# Designing a nanobody against a Halobacillus DUF3221 domain-containing protein

Target: MKRALFFFLMILIFTACHPGQGEGGLLSKKQVLTIKPDADYIEMKDGAVYTHGVDWIEEKDYTKGERVGIVEEGMANHLPVGAELYTTKEPSGVLIAEYSGDTKRYLVAMGE

Starting nanobody, numbered sequentially: QVQLVESGGGLVQAGGSLRLSCAASGSILMVIAYGWYRQAPGKQRDFLAVIMIGLGAEYADSVKGRFTISRDNAKNTAYLQMNSLKVEDTAVYYCAAQKSSIDGNSYWGQGTQVTVSS

Predicted starting complex, target first:
Amino acid sequence: MKRALFFFLMILIFTACHPGQGEGGLLSKKQVLTIKPDADYIEMKDGAVYTHGVDWIEEKDYTKGERVGIVEEGMANHLPVGAELYTTKEPSGVLIAEYSGDTKRYLVAMGE
Amino acid sequence: QVQLVESGGGLVQAGGSLRLSCAASGSILMVIAYGWYRQAPGKQRDFLAVIMIGLGAEYADSVKGRFTISRDNAKNTAYLQMNSLKVEDTAVYYCAAQKSSIDGNSYWGQGTQVTVSS
């Protein structure tokens, strides 16, 4: 399941080996902010970083899936503490953040 | 830097098929995502499909079931297989590439014309 963790599921995003450090394509918060200093981000507890404002995820529809977390202090720089985080029902690297009736879409940060 | 070159466009009858290719070249590449877009005269550019490395493909609802994006990383190439083409699919088709998922599409090809006749 989640221990699948590691990449043989085809899912590098949820690997427990070296999330968020550029290995396997995932970017750390430091790398994200180096690329885009004003990034609107979520850093999940496993080290995966997600960013808002990516053009192509705003150009298609997503269906809210299961809740996978709630923003805690220090996890995000724009979202308030208490915002709820959901997967999508469609296979994607997107989290849907929801608070006060508003939603925002965040895409897993990947790169060189 | 990365250069993208589309090919495979042309004239096709409605109901037909075309396969577009997008060859990426330049510096050593890890292309995080390839995307396909199109722009018809007088319209805004439409998203069609994206494929991220390590993830599956995603499609605009308007083409789901008819179009298939794929990639061959050994050849640094993405493809768009277009089946059951309609006159309204007539457009210039663009390939885009992302070296980072944060900035979105960093590189664009020049486009290839697809014309679907009745």

All structures and binding effects here are computed predictions, not measurements.

## 1. What do I28V, V50Y and I102R do together?

The nanobody's I28 has no steady partner, V50 rests on target W56, and I102 nestles among target V32, I35, T51 and A109. Computed binding plummets, leaving no reliable pose. Arginine may suit that greasy patch poorly, but no single mutation can be blamed.

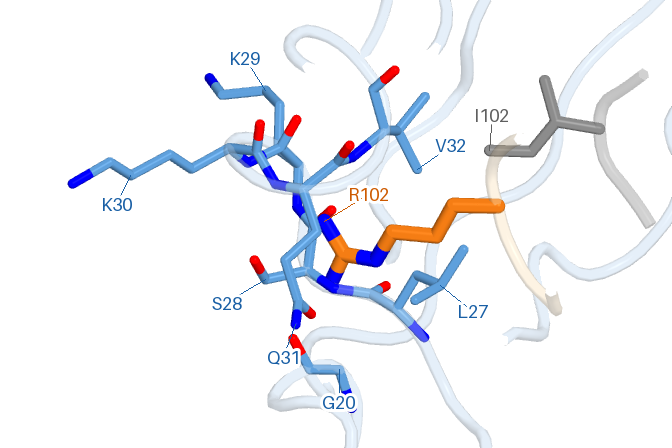
I102R overlaid on the earlier pose near target L27 and V32, with the old side chain gray, the new orange and the target blue. Only one of the repeated predictions is pictured each time, with dashes for its possible hydrogen bonds; the description keeps to bonds found in a majority of the models.

## 2. What does N105F change?

N105, in CDR3, only grazes target D55. With phenylalanine, computed binding goes up, and N105F is kept. The ring packs against target W56, probably a good aromatic match, while nanobody M52 gains contact with target L107.

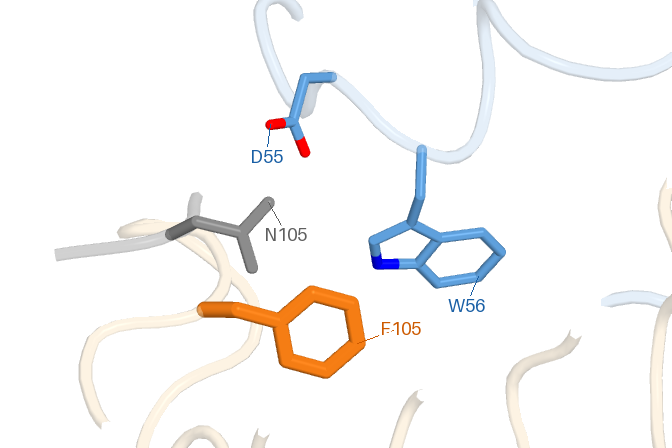
N105F beside target D55 and W56.

## 3. How does Y59F fare?

Y59, in CDR2, brushes target K60. Computed binding holds steady, so tyrosine stays. Phenylalanine makes the same faint contact, suggesting the hydroxyl matters little.

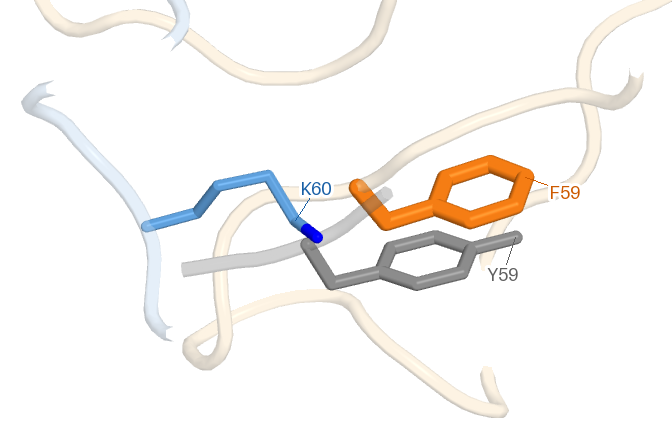
Y59F near target K60.

## 4. What comes of combining L29E, M30I and M52W?

In CDR1, L29 and M30 make backbone hydrogen bonds to target E112, while CDR2's M52 touches target W56, L107 and M110. The trio badly underperforms the best design so far in silico. The pose shifts, both backbone bonds disappear and W52 misses target M110. Any of the three could be responsible.

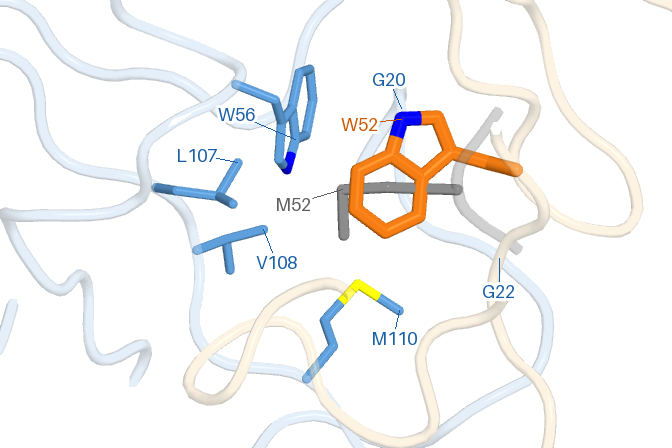
M52W, one of three mutations, near target W56, L107 and M110.

## 5. What about M52W alone?

This step replaces only the methionine bridging target W56, L107 and M110. Computed binding goes down sharply. Tryptophan retains just W56, and nanobody Q98 loses its hydrogen bond to that residue. The rigid rings probably cannot fit where a flexible chain does.

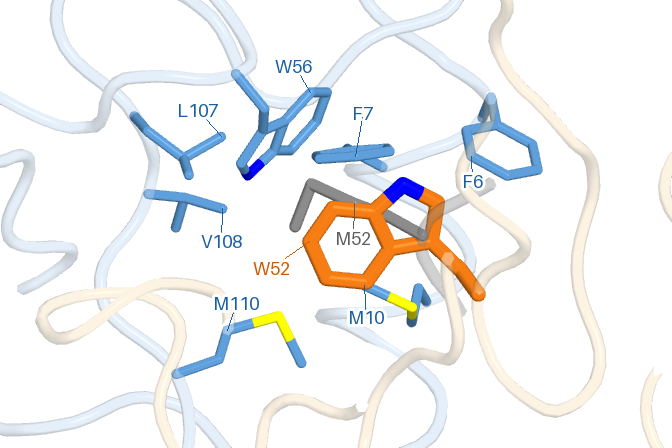
M52W among target W56, L107 and M110.

## 6. How does M52R compare?

Arginine now replaces the methionine in that same hydrophobic cluster. The variant heavily underperforms in silico and has no dependable pose. Together, the two substitutions suggest a site that suits a slim, uncharged side chain.

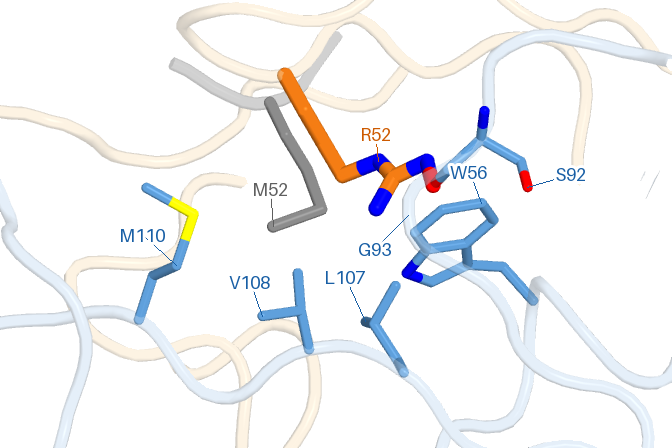
M52R near target W56, L107 and M110.

## 7. What happens with S100Y?

S100, in CDR3, lies just within reach of target L27, I35, M110 and G111. The tyrosine variant outperforms in silico and becomes the best design so far. Its ring packs on target I35 and G111, probably filling space serine leaves empty. Nanobody D103 also gains a salt bridge to target K36.

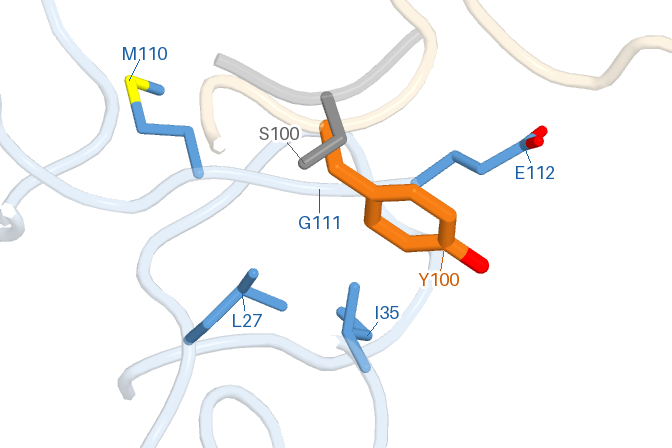
S100Y with target L27, I35 and G111.

## 8. What is the effect of F105L?

The nanobody's F105 leans against target W56. Computed binding drops steeply with leucine. L105 still touches W56 and adds a backbone hydrogen bond to target D55, but the D103 salt bridge to target K36 disappears. Since phenylalanine beats both asparagine and leucine, its broad aromatic face seems to matter.

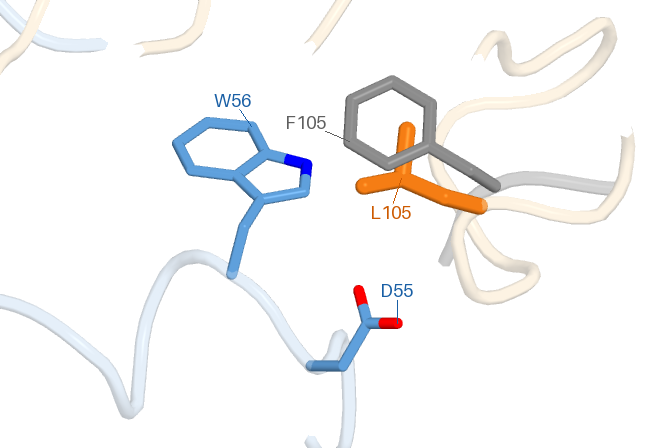
F105L beside target D55 and W56.

## 9. What does G54R do?

G54, in CDR2, scarcely meets target I13. Computed binding is essentially unchanged, and glycine remains. Arginine hydrogen-bonds to the backbone of target E23 and G24, but such bonds may only replace ones to water.

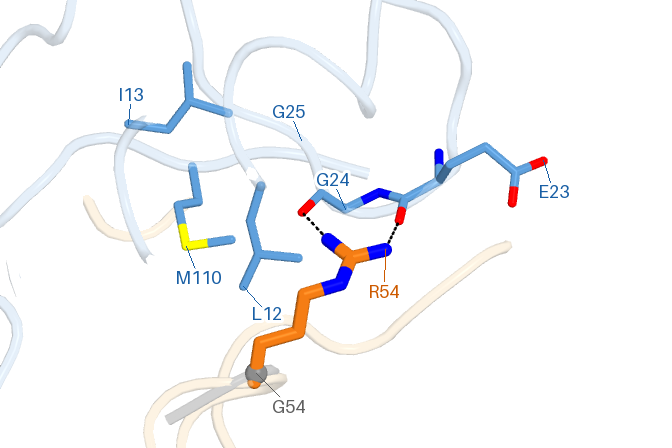
G54R near target E23 and G24.

## 10. And G54I?

The same glycine, with its faint contact to target I13, becomes isoleucine. This time computed binding goes down. I54 packs on target M110, while nanobody M52 loses target L107. Arginine is tolerated, so the problem may be branching near the backbone rather than size.

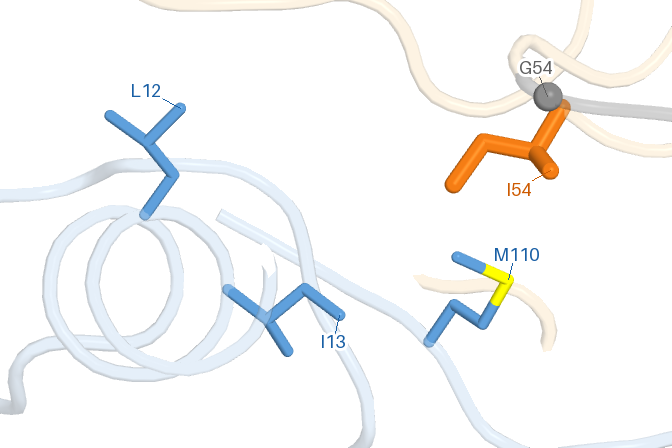
G54I near target I13 and M110.

## 11. How does I102L play out?

CDR3's I102 now touches target V32, I35, K36 and A109. Leucine performs about equally in silico and is not adopted. It trades K36 for target L27 and T51, suggesting this patch accepts either aliphatic shape.

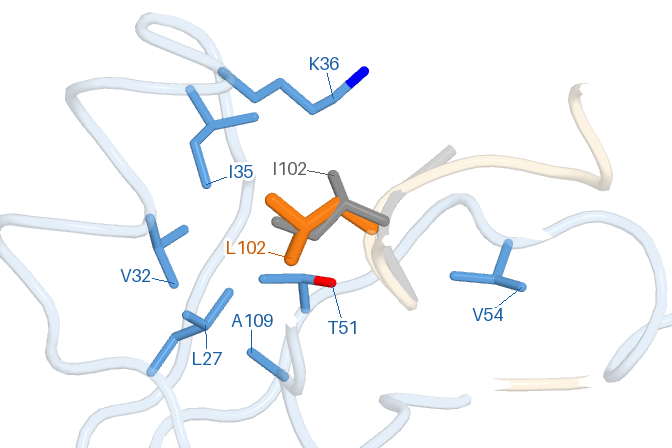
I102L among target L27, V32, I35, T51 and A109.

## 12. What follows from S101N?

CDR3's S101 hydrogen-bonds to the backbone of target V108 and M110. Asparagine underperforms by a wide margin in silico. It keeps those bonds and adds packing, but nanobody M52 loses target L107 and M110, and Q98 loses its bond to target W56. The extra bulk may displace these neighbors.

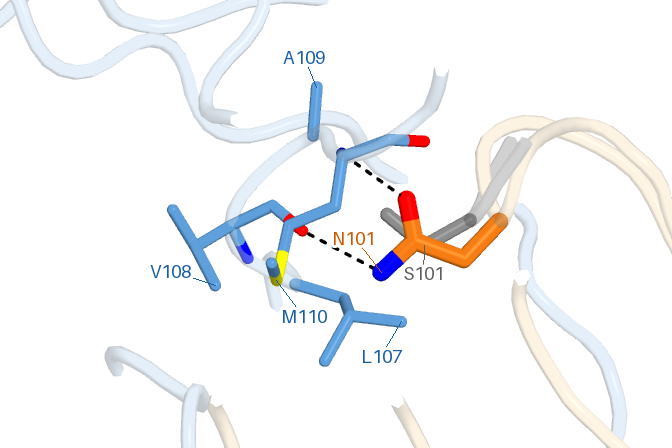
S101N along target L107, V108, A109 and M110.

## 13. Does I53V matter?

I53, in CDR2, skims target M110. Computed binding stays level, and valine is not kept. It touches M110 just as lightly, so the missing carbon probably contributes little.

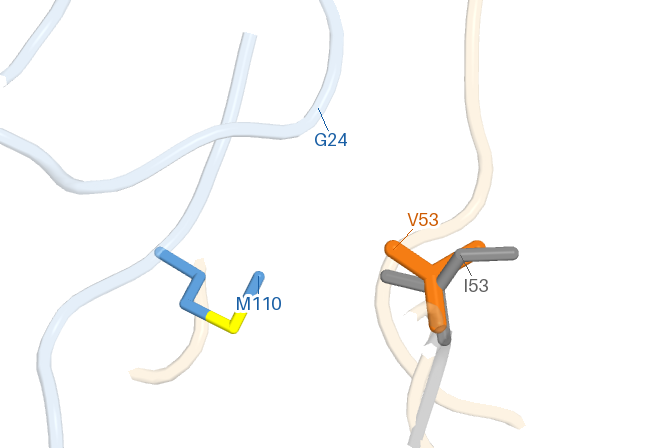
I53V near target G24 and M110.

## 14. What does D103E change?

CDR3's D103 forms a salt bridge with target K36. The glutamate variant ties in silico, so aspartate stays for now. E103 loses the bridge and only brushes target I35 and V54, implying that this charge pair is dispensable.

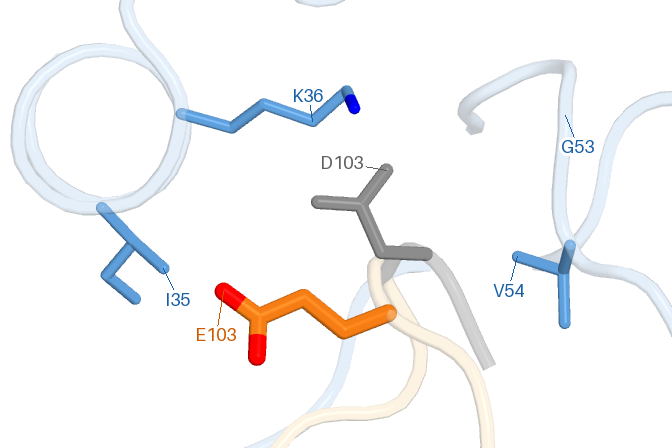
D103E near target I35, K36 and V54.

## 15. How do I53S, K99F and D103G work together?

The nanobody's I53 grazes target M110, while K99 and D103 form salt bridges with target E112 and K36, respectively. Computed binding goes up, and all three mutations are carried forward.

Both bridges vanish, and the new residues touch the target only lightly. Elsewhere, nanobody M30, Y37 and L55 gain packing on target E23, E59 and M110, respectively. The loops may settle more favorably, but no one mutation can take the credit.

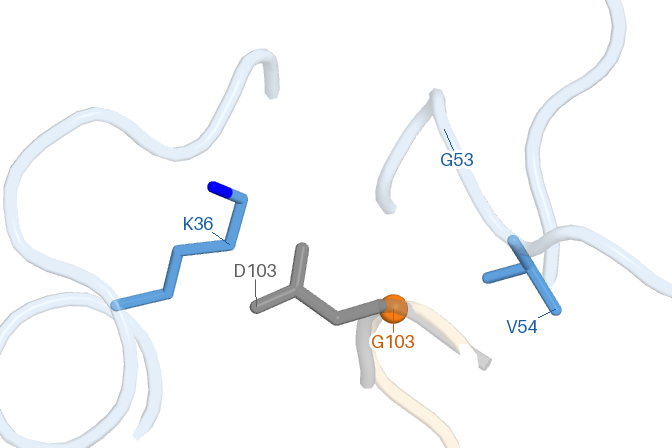
D103G, one of three mutations, near target K36, G53 and V54.

## 16. What happens with I32V?

I32, in CDR1, lies against target G24, M110 and G111. Computed binding barely moves, and isoleucine is retained. Valine keeps only M110, which may be the contact that counts.

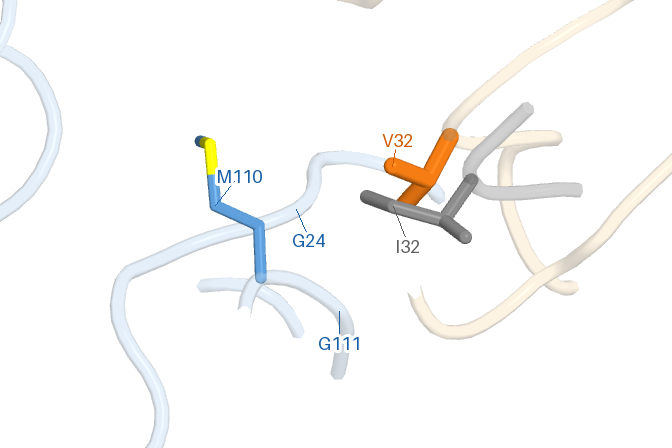
I32V beside target G24, M110 and G111.

## 17. How does M30S compare?

CDR1's M30 packs on target G22, E23 and E112, and its backbone hydrogen-bonds to E112. Serine is on a par in silico, so methionine stays. S30 preserves the backbone bond and adds another hydrogen bond to E112, perhaps offsetting the lost packing.

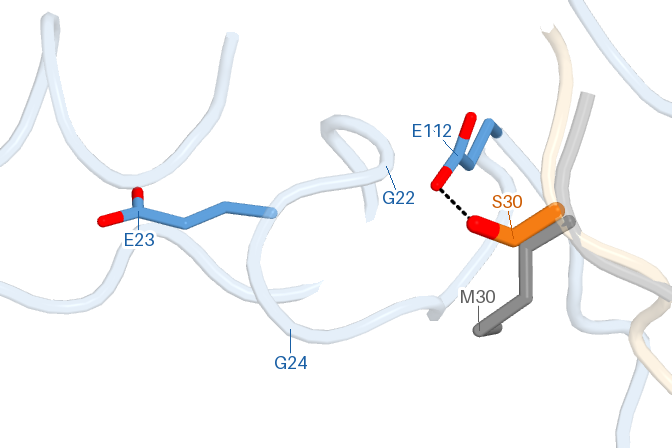
M30S near target G22, E23 and E112.

## 18. What does Q98F do?

CDR3's Q98 hydrogen-bonds to target W56. Computed binding goes down dramatically. Phenylalanine packs on W56 but cannot make that bond. Nanobody M52 also loses W56, and Y37 loses target E59, so the ring may crowd an already well-filled site.

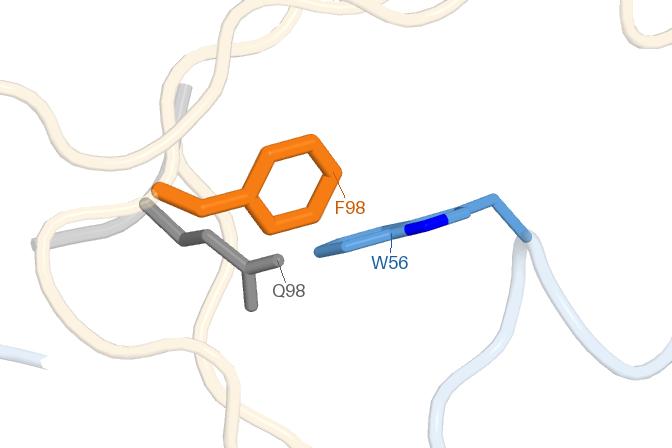
Q98F beside target W56.

## What does this target want?

The best design overall comes from step 15. It carries I53S, K99F, S100Y, D103G and N105F, and far outperforms the starting nanobody in silico.

Final sequence: QVQLVESGGGLVQAGGSLRLSCAASGSILMVIAYGWYRQAPGKQRDFLAVIMSGLGAEYADSVKGRFTISRDNAKNTAYLQMNSLKVEDTAVYYCAAQFYSIGGFSYWGQGTQVTVSS

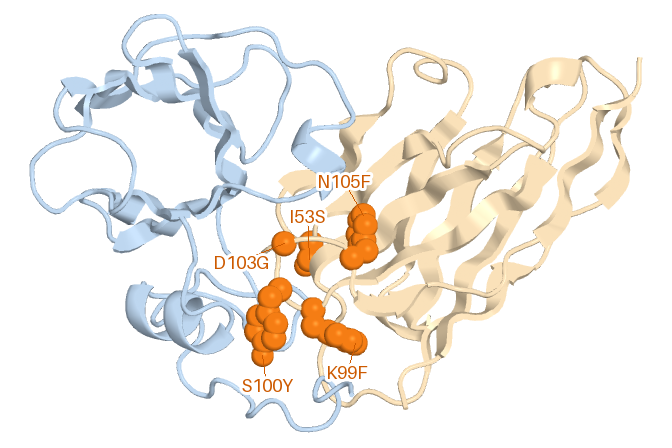
The final complex, with the target pale blue, the nanobody pale orange and the changed side chains as orange spheres.

The predictions favor surrounding target W56 with an aromatic ring at nanobody position 105, a flexible methionine at 52 and a hydrogen-bonding glutamine at 98. The nanobody's F47 and V50 complete that cluster. Nearby, its E58 bonds to target K60 and Y62, and its Y37 to target E59, though neither is mutated here.

Along target L107 to G111, the predictions favor a small serine at nanobody position 101 to bond with the backbone. It is flanked by tyrosine at 100 and isoleucine or leucine at 102, both covering the hydrophobic patch around target I35. Isoleucine or valine at nanobody position 32 serves against target M110.

Nanobody positions 30, 53 and 59 look more forgiving, and the salt bridges from 99 and 103 appear expendable. The predictions argue against tryptophan or arginine at 52, isoleucine at 54, phenylalanine at 98, asparagine at 101 and leucine at 105. Added contacts do not ensure better computed binding, especially when they come at the expense of those made by M52 and Q98.